Scientist: The target is large ribosomal subunit protein eL31 from the TACK group of archaea, with this sequence: MEERLLVIPLKRAYYYTRWRRVEKAVKLLKEKVAKHMKAKEVKLSTAVNEALWSRGAQKPPRRLEVKAVKDEDGVVWVRLQSEETS

The starting binder is an antibody Fv: VH: QVQLVQSGAEVKKPGSSVKVSCKASGGTSDDVEYSWVRQAPGQGLEWMGGITPIYGRANYAQKFQGRVTITADESTSTAYMELSSLRSEDTAVYYCARQEVDDDDDDDDSDPVEIIWGQGTTVTVSS VL: QSALTQPASVSASPGQSITISCTGTSSQFRDDGLVSWYQQHPGKAPKLLIFDVDLRPSGVSHRFSGSKSGNTASLTISGLQAEDEADYYCSSGEGIIPAVFGTGTKVTVL

This is the structural model for those sequences.
Amino acid sequence: MEERLLVIPLKRAYYYTRWRRVEKAVKLLKEKVAKHMKAKEVKLSTAVNEALWSRGAQKPPRRLEVKAVKDEDGVVWVRLQSEETS
Amino acid sequence: QVQLVQSGAEVKKPGSSVKVSCKASGGTSDDVEYSWVRQAPGQGLEWMGGITPIYGRANYAQKFQGRVTITADESTSTAYMELSSLRSEDTAVYYCARQEVDDDDDDDDSDPVEIIWGQGTTVTVSS
Amino acid sequence: QSALTQPASVSASPGQSITISCTGTSSQFRDDGLVSWYQQHPGKAPKLLIFDVDLRPSGVSHRFSGSKSGNTASLTISGLQAEDEADYYCSSGEGIIPAVFGTGTKVTVL
Repeated sequence: MEERLLVIPLKRAYYYTRWRRVEKAVKLLKEKVAKHMKAKEVKLSTAVNEALWSRGAQKPPRRLEVKAVKDEDGVVWVRLQSEETS
Repeated sequence: QVQLVQSGAEVKKPGSSVKVSCKASGGTSDDVEYSWVRQAPGQGLEWMGGITPIYGRANYAQKFQGRVTITADESTSTAYMELSSLRSEDTAVYYCARQEVDDDDDDDDSDPVEIIWGQGTTVTVSS
Repeated sequence: QSALTQPASVSASPGQSITISCTGTSSQFRDDGLVSWYQQHPGKAPKLLIFDVDLRPSGVSHRFSGSKSGNTASLTISGLQAEDEADYYCSSGEGIIPAVFGTGTKVTVL
């Protein structure tokens, strides 16, 4: 089991049309985490999804601070770094 | 390198419609956005609308709402703009433009976006 | 309607610097929107010159720079050269593809 703290930049989502930006932010986050962790699959916690959508479909956060945990099957779970303190 | 080739010049009568095509070649991405922009003789650029082909979702400038229809065919990599109820004021060069965002962020020196313009299509509306 | 305001023309001698302003409303210059600049030579399609206020695509000369303050974006051309004689348009949009253009500025090299 491997664990990393990552800061994932999401600014490139803003280069897409406003109505599709959060969808692109989700894709960018998963792709970047998969690359950092050499993941087979990436899954996002509910808290991560809520953070991405918190300002609607047009204003994702420009970066997200996450904790990525890879299991033995190569599946990576992504949680907010702030999530684990509560 | 992606290239956009537009359909040829057209001469139309008032009250008719025109449909301009914009075919992309050389591209590998299916996640792109197209815009249509026109320019009347001696005038500036005017955005008409755009489309995201993978969703079939078009947006239009308010000025053209109700007269313009923008569509795309992913299988042929072609976008279309149809303008109806033509008037002499619609005489212009019509451009398509294609935007692609580079999702790969491993290369900080690469451009994050690319925009390619077609050669333009002259539409003349006269009696 | 054309919504962003630019000066109609600007002229200067070779080697000088010029600045072209582009002014809009707060709704046209939203904090989540992108500002771009296009160059157009006569008879040709526009070319992207600057995107996202101040970012320069590959192949665009470092003599071109952009900035924005409030509801005004600016394009500066330093070391003016004959080939810079063209029309210049700002744009504001939902992404890199424009949703509104400026009125256009003709640059003349004296």

How does it sit?

Colleague: The structures and binding effects here are all computed, and would take experiments to confirm. Binder residues carry HC or LC for heavy or light chain, numbered sequentially along each chain, and residues without either label are the target's.

The site is largely helical, with aromatic residues among many arginines and lysines. HC Val101, HC Pro112, LC Leu34 and LC Phe51 gather around the target's Tyr15, while HC Thr52, HC Tyr55 and HC Arg57 cover Trp19. Binder acids meet the positive charges: HC Asp31 and HC Glu33 pair with Arg20, LC Asp32 with Arg18 and Arg21, and an aspartate run in CDR-H3 with Lys27, Lys32 and Lys35. This is our first template, the best design so far, on which changes are made.

Scientist: What happens with LC proline 98 to asparagine?

Colleague: Computed binding goes up, and this becomes the template. Neither residue holds a steady target contact. Nearby in CDR-L3, LC Glu94 gains a hydrogen bond to the Arg18 backbone while LC Ile96 loses one to Tyr15, so removing proline may let the loop settle differently.

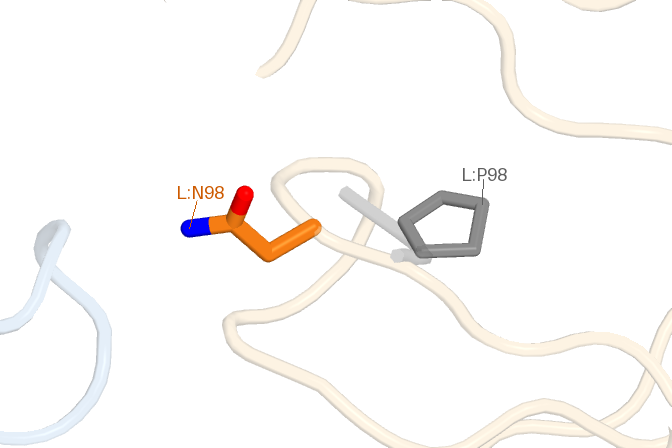
LC proline 98 to asparagine, overlaid in the new pose, with the old side chain gray, the new one orange and no target residue (otherwise blue) near enough to draw. Dashes in these pictures mark polar contacts in a single prediction; the description keeps to bonds found in a majority of the models.

Scientist: And HC valine 113 to aspartate with LC aspartate 32 to alanine?

Colleague: That design is far less likely to bind, by the model, which cannot place it reliably. HC Val113 lay against Tyr15, and LC Asp32 paired with Arg18 and Arg21. Either putting charge beside the ring or removing those salt bridges could be responsible.

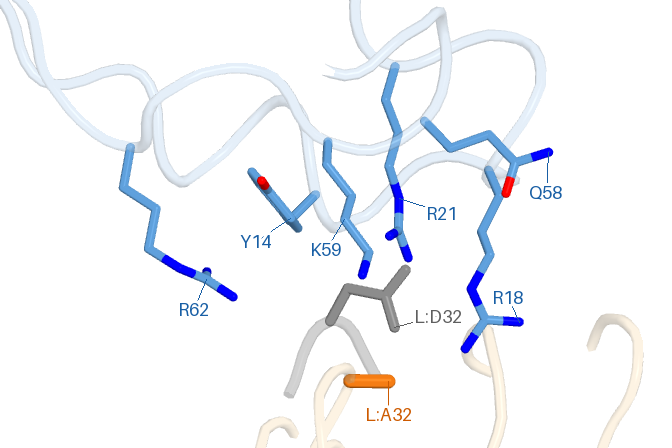
LC aspartate 32 to alanine, laid onto the template's pose near target Tyr14, Arg18, Arg21 and Lys59.

Scientist: What about HC aspartate 31 to serine, HC aspartate 103 to valine, HC valine 113 to serine and LC aspartate 32 to threonine?

Colleague: Computed binding drops sharply, with no dependable placement. The replaced acids paired with Arg18, Arg20, Arg21, Lys24 and Lys27. Losing so much charge complementarity probably hurts, though no single change can be blamed.

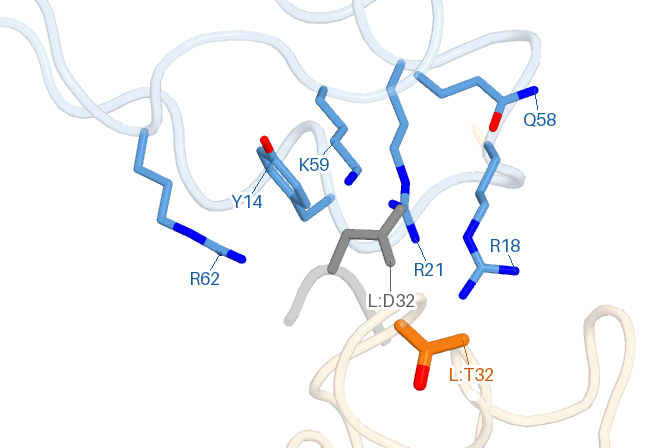
LC aspartate 32 to threonine, laid onto the template's pose near target Tyr14, Arg18, Arg21 and Lys59.

Scientist: How does LC arginine 30 to aspartate fare?

Colleague: Computed binding holds about level, so the template stays. This CDR-L1 arginine rested against the similarly charged Arg18. Aspartate removes that repulsion but finds no lasting partner, and LC Asp31 loses its salt bridge to Lys59, so the effects may cancel.

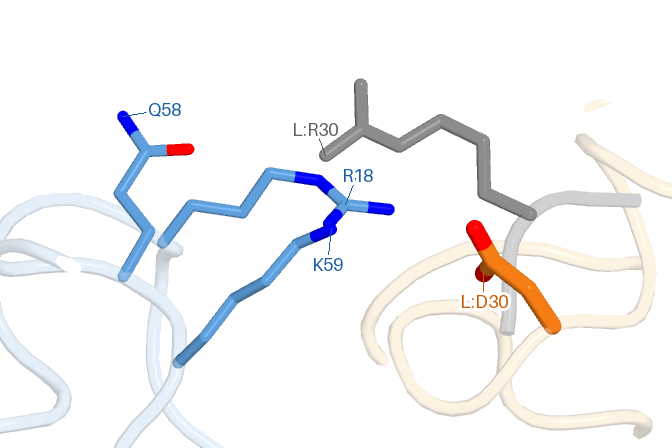
LC arginine 30 to aspartate, with target Arg18, Gln58 and Lys59.

Scientist: And HC arginine 57 to leucine?

Colleague: By the model, binding becomes much less likely, and no trustworthy pose emerges. The CDR-H2 arginine lay against Trp19. Its long chain and flat, charged tip may suit an indole ring in a way that shorter, branched leucine cannot.

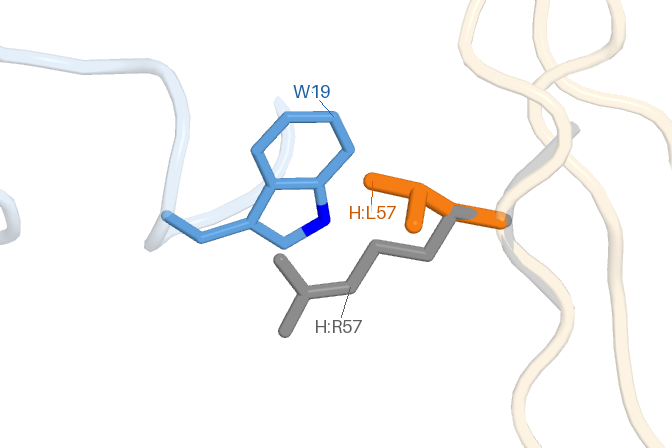
HC arginine 57 to leucine, laid onto the template's pose beside target Trp19.

Scientist: What of HC tyrosine 55 to tryptophan, HC valine 101 to tyrosine, LC leucine 55 to valine and LC glutamate 94 to histidine?

Colleague: Computed binding falls steeply, leaving the pose uncertain. HC Tyr55 hydrogen-bonded to Glu23, HC Val101 fitted against Arg12, Tyr15 and Tyr16, and LC Glu94 paired with Arg18, while LC Leu55 only grazed Tyr15. Added bulk and lost polar pairings are both plausible causes.

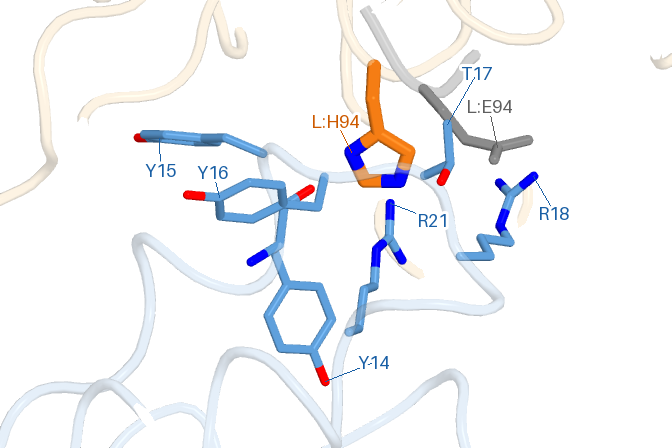
LC glutamate 94 to histidine, laid onto the template's pose near target Thr17, Arg18 and Arg21.

Scientist: Suppose we take HC arginine 57 to lysine, LC phenylalanine 51 to tyrosine, LC aspartate 52 to alanine and LC isoleucine 97 to valine?

Colleague: The model makes that design far less likely to bind, and seats it differently. LC Tyr51 still meets Tyr15, but HC Lys57 leaves Trp19 and LC Val97 leaves Thr17. LC Ala52 cannot keep the aspartate's salt bridge to Lys11 or hydrogen bond to Tyr15. Together, those contacts may have fixed the orientation.

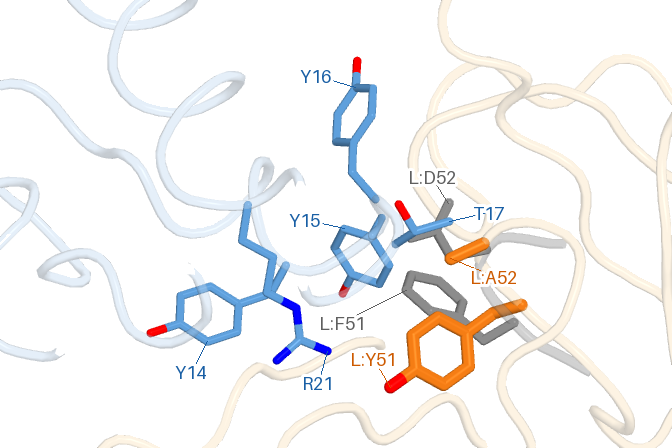
LC aspartate 52 to alanine and LC phenylalanine 51 to tyrosine, overlaid in the new pose near target Tyr15, Tyr16 and Thr17.

Scientist: What about HC threonine 52 to valine, HC aspartate 103 to leucine, HC aspartate 104 to threonine and LC isoleucine 97 to methionine?

Colleague: Computed binding rises, and all four enter the template. HC Leu103 trades a hydrogen bond to Tyr16 and a salt bridge to Lys27 for packing against both and Leu28, suggesting a hydrophobic patch among the charges. HC Val52 still covers Trp19 and Arg20, LC Met97 still meets Thr17, and HC Thr104 has no stable partner. The credit belongs to the group.

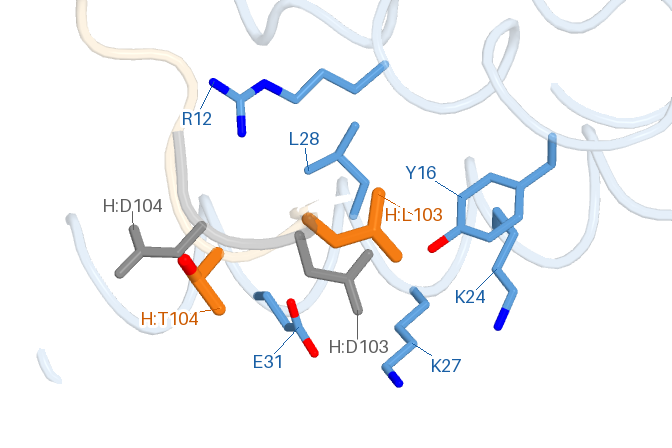
HC aspartate 103 to leucine and HC aspartate 104 to threonine, with target Tyr16, Lys27, Leu28 and Glu31.

Scientist: And HC aspartate 105 to serine with LC glycine 33 to tyrosine?

Colleague: This design is more likely to bind, by the model, and both changes carry forward. The backbone hydrogen bond at HC 105 moves from Arg12 to Lys32, HC Thr104 now bonds to Glu31, and HC Leu103 reaches Arg12. LC Tyr33 merely brushes Arg18. CDR-H3 may be better seated, though neither change is isolated.

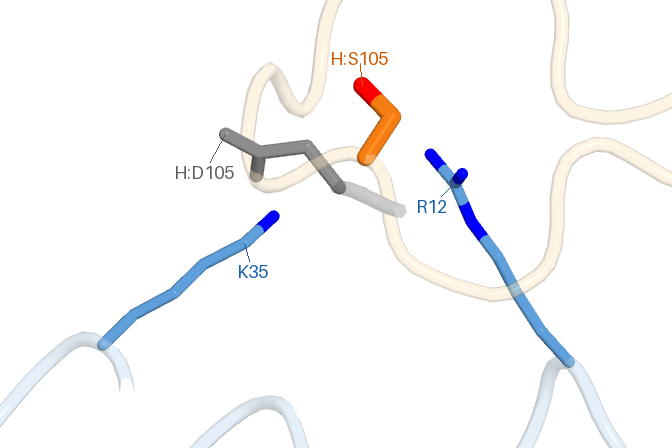
HC aspartate 105 to serine, with target Arg12 and Lys35.

Scientist: What does HC serine 105 to lysine do?

Colleague: Computed binding goes down, so serine stays. The backbone bond returns to Arg12, HC Thr104 loses Glu31, and LC Asp52 loses its hydrogen bond to Tyr15. A long positive side chain may unsettle the loop in such basic surroundings.

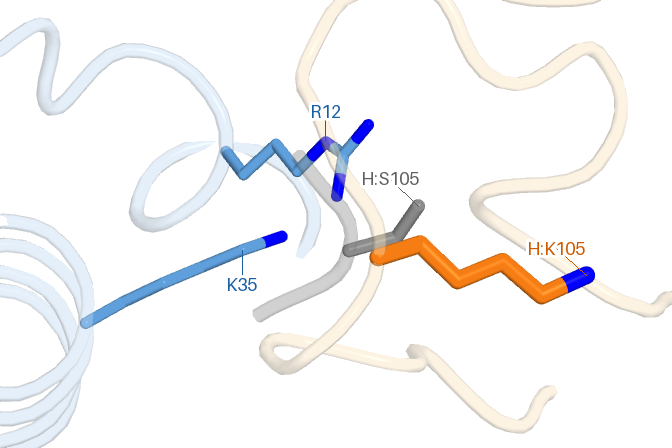
HC serine 105 to lysine, with target Arg12 and Lys35.

Scientist: How about HC aspartate 31 to glutamate, LC aspartate 31 to serine, LC tyrosine 33 to aspartate and LC glutamate 94 to aspartate?

Colleague: There is a large fall in computed binding, and the binder shifts. Salt bridges vanish from HC 31 to Arg20 and Lys24, from LC 31 to Lys59, and from LC 94 to Arg18, while LC Asp33 finds no partner. Net charge is unchanged, which suggests that an acid's position and reach matter.

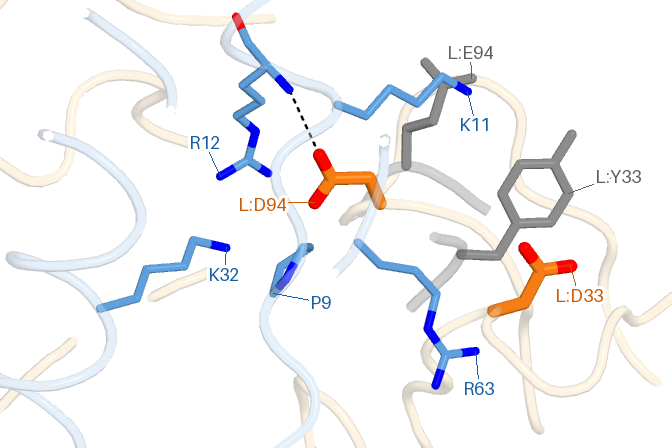
LC glutamate 94 to aspartate and LC tyrosine 33 to aspartate, overlaid in the new pose near target Lys11, Arg12, Lys32 and Arg63.

Scientist: And LC arginine 30 to glutamate?

Colleague: By the model, it is about as likely to bind as the template, which stands. Repulsion becomes a salt bridge to Arg18, and LC Asp32 gains one too, but LC Glu94 loses its own. The acids may simply be competing for that arginine.

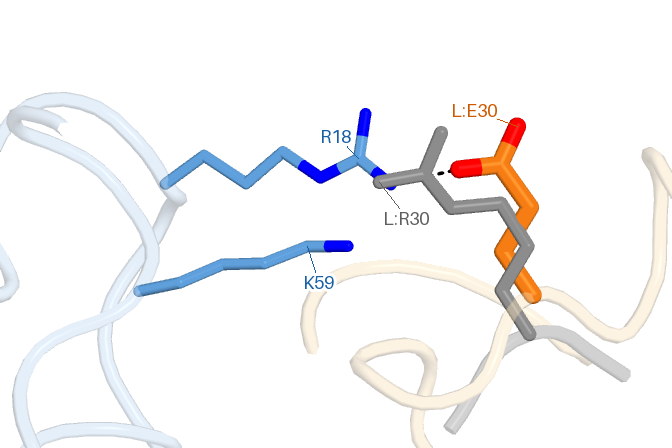
LC arginine 30 to glutamate, with target Arg18 and Lys59.

Scientist: What happens with HC valine 52 to threonine and HC leucine 103 to aspartate?

Colleague: Restoring these starting residues lowers computed binding and changes the pose. HC Thr52 leaves Trp19 and Arg20, and HC Asp103 abandons the Tyr16 patch for Lys11 and Arg63. That supports keeping the hydrophobic pair, without separating their contributions.

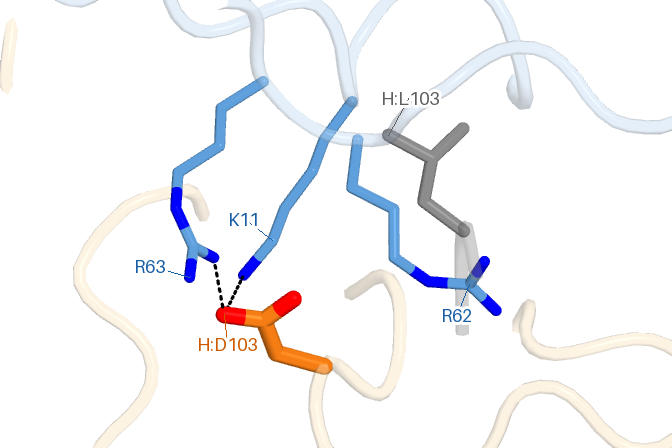
HC leucine 103 to aspartate, overlaid in the new pose near target Lys11, Arg62 and Arg63.

Scientist: What of HC leucine 103 to valine, HC aspartate 106 to tryptophan, HC serine 110 to threonine and LC asparagine 98 to histidine?

Colleague: Computed binding goes far down. Of leucine's partners, HC Val103 keeps only Tyr16, and the neighboring hydrogen bonds to Glu31 and Lys32 disappear. HC Trp106 leans on Lys32, while the other two new residues make no lasting contact. Valine may be too short, though the accompanying changes could also matter.

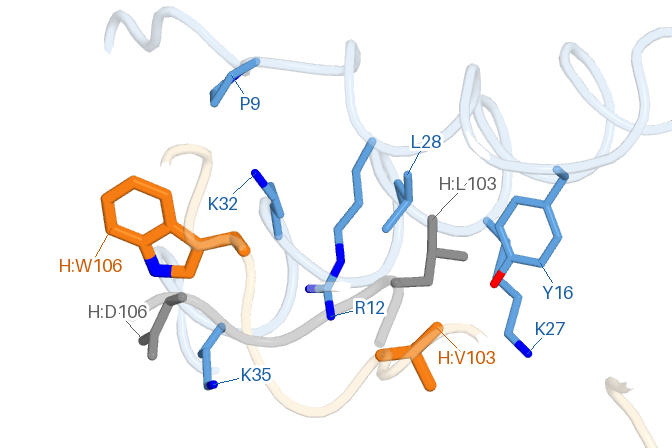
HC leucine 103 to valine and HC aspartate 106 to tryptophan, with target Tyr16, Lys27, Leu28 and Lys32.

Scientist: And HC leucine 103 to tryptophan alone?

Colleague: It is much less likely to bind, by the model. The binder adopts another pose, with the tryptophan against Lys11, Tyr14 and Arg62. Presumably the ring is too large for the patch that leucine occupies.

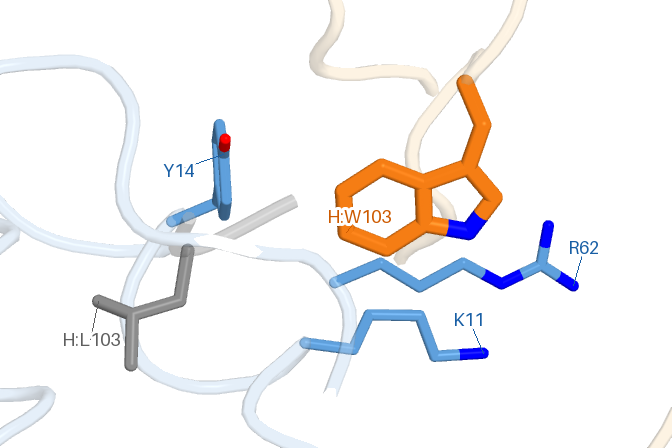
HC leucine 103 to tryptophan, overlaid in the new pose near target Lys11, Tyr14 and Arg62.

Scientist: How does HC valine 101 to tyrosine fare alone?

Colleague: Computed binding drops a long way. Tyrosine still touches Tyr15 and Tyr16, but HC Thr104 loses Glu31, while hydrogen bonds appear elsewhere. The bulk may strain CDR-H3, although the contacts do not explain so large a loss.

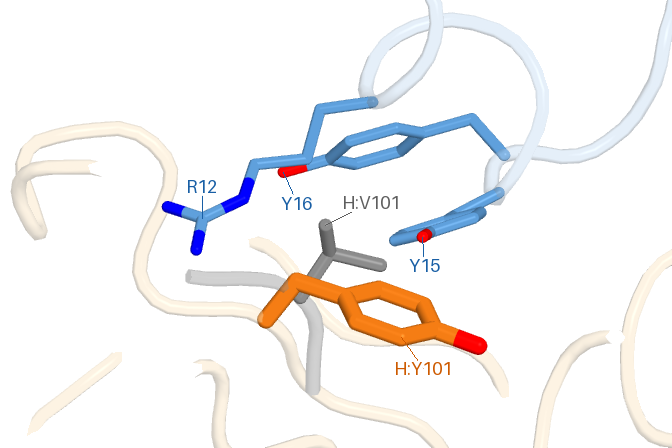
HC valine 101 to tyrosine, with target Arg12, Tyr15 and Tyr16.

Scientist: What about HC aspartate 107 to tyrosine, HC serine 110 to glycine, LC arginine 30 to glutamine and LC leucine 34 to arginine?

Colleague: The model finds this design less likely to bind. LC Gln30 hydrogen-bonds to Arg18, and LC Arg34 to the backbone of Tyr14 and Tyr15, but the new arginine sits near Arg21. Both HC positions only skimmed Arg12. Charge repulsion or a looser loop may outweigh the added bonds.

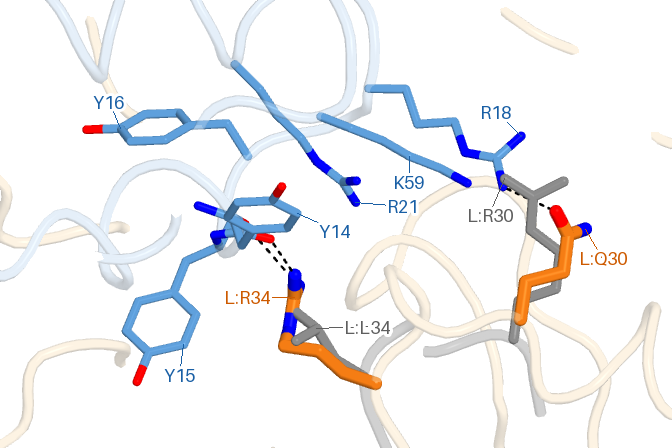
LC leucine 34 to arginine and LC arginine 30 to glutamine, with target Tyr14, Tyr15, Arg18 and Arg21.

Scientist: And HC glutamate 33 to lysine with HC proline 112 to alanine?

Colleague: Computed binding is far lower. Lysine loses the glutamate's salt bridge to Arg20 and hydrogen bond to the Thr17 backbone, and HC Val52 comes off Trp19 and Arg20. HC Ala112 retains proline's contacts with Arg12 and Tyr15, so charge reversal seems the likelier cause, though it is not isolated.

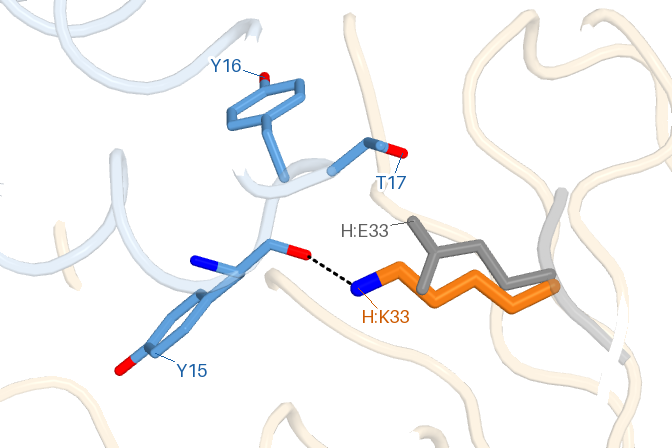
HC glutamate 33 to lysine, overlaid in the new pose near target Tyr15, Tyr16 and Thr17.

Scientist: Which design comes out best overall?

Colleague: The template carrying HC Val52, HC Leu103, HC Thr104, HC Ser105, LC Tyr33, LC Met97 and LC Asn98. Its computed binding is far above the start's, and its interface is confidently predicted. Its sequence is: VH: QVQLVQSGAEVKKPGSSVKVSCKASGGTSDDVEYSWVRQAPGQGLEWMGGIVPIYGRANYAQKFQGRVTITADESTSTAYMELSSLRSEDTAVYYCARQEVDLTSDDDDSDPVEIIWGQGTTVTVSS VL: QSALTQPASVSASPGQSITISCTGTSSQFRDDYLVSWYQQHPGKAPKLLIFDVDLRPSGVSHRFSGSKSGNTASLTISGLQAEDEADYYCSSGEGIMNAVFGTGTKVTVL

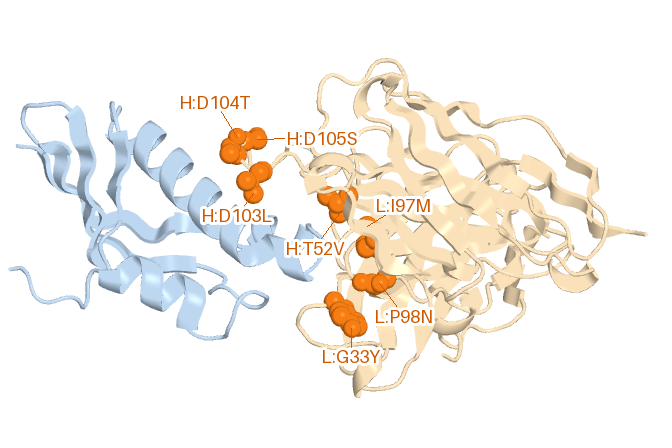
The whole final complex, with the target pale blue, the binder pale orange and side chains that differ from the start as orange spheres.

Scientist: So what does this target want from a binder?

Colleague: The predictions favor well-placed acids around snug hydrophobic packing. HC Asp31 and HC Glu33 face Arg20, LC Asp31 faces Lys59, LC Asp32 faces Arg21, and LC Glu94 reaches Arg18. Around Tyr15 they favor compact HC Val101 alongside HC Pro112, LC Leu34 and LC Phe51, with a hydrogen bond from LC Asp52. Trp19 takes HC Val52, HC Tyr55 and HC Arg57. For the patch at Tyr16, Lys27 and Leu28, the best designs carry leucine at HC 103, followed by small polar residues, whereas LC 30 tolerates either charge.

They argue against large aromatics at HC 101 or HC 103, leucine at HC 57 and lysine at HC 105. Less certainly, because those changes come in groups, they also disfavor positive charge at HC 33 or LC 34, and removing or resizing the acids that pair with Arg18, Arg20 and Arg21.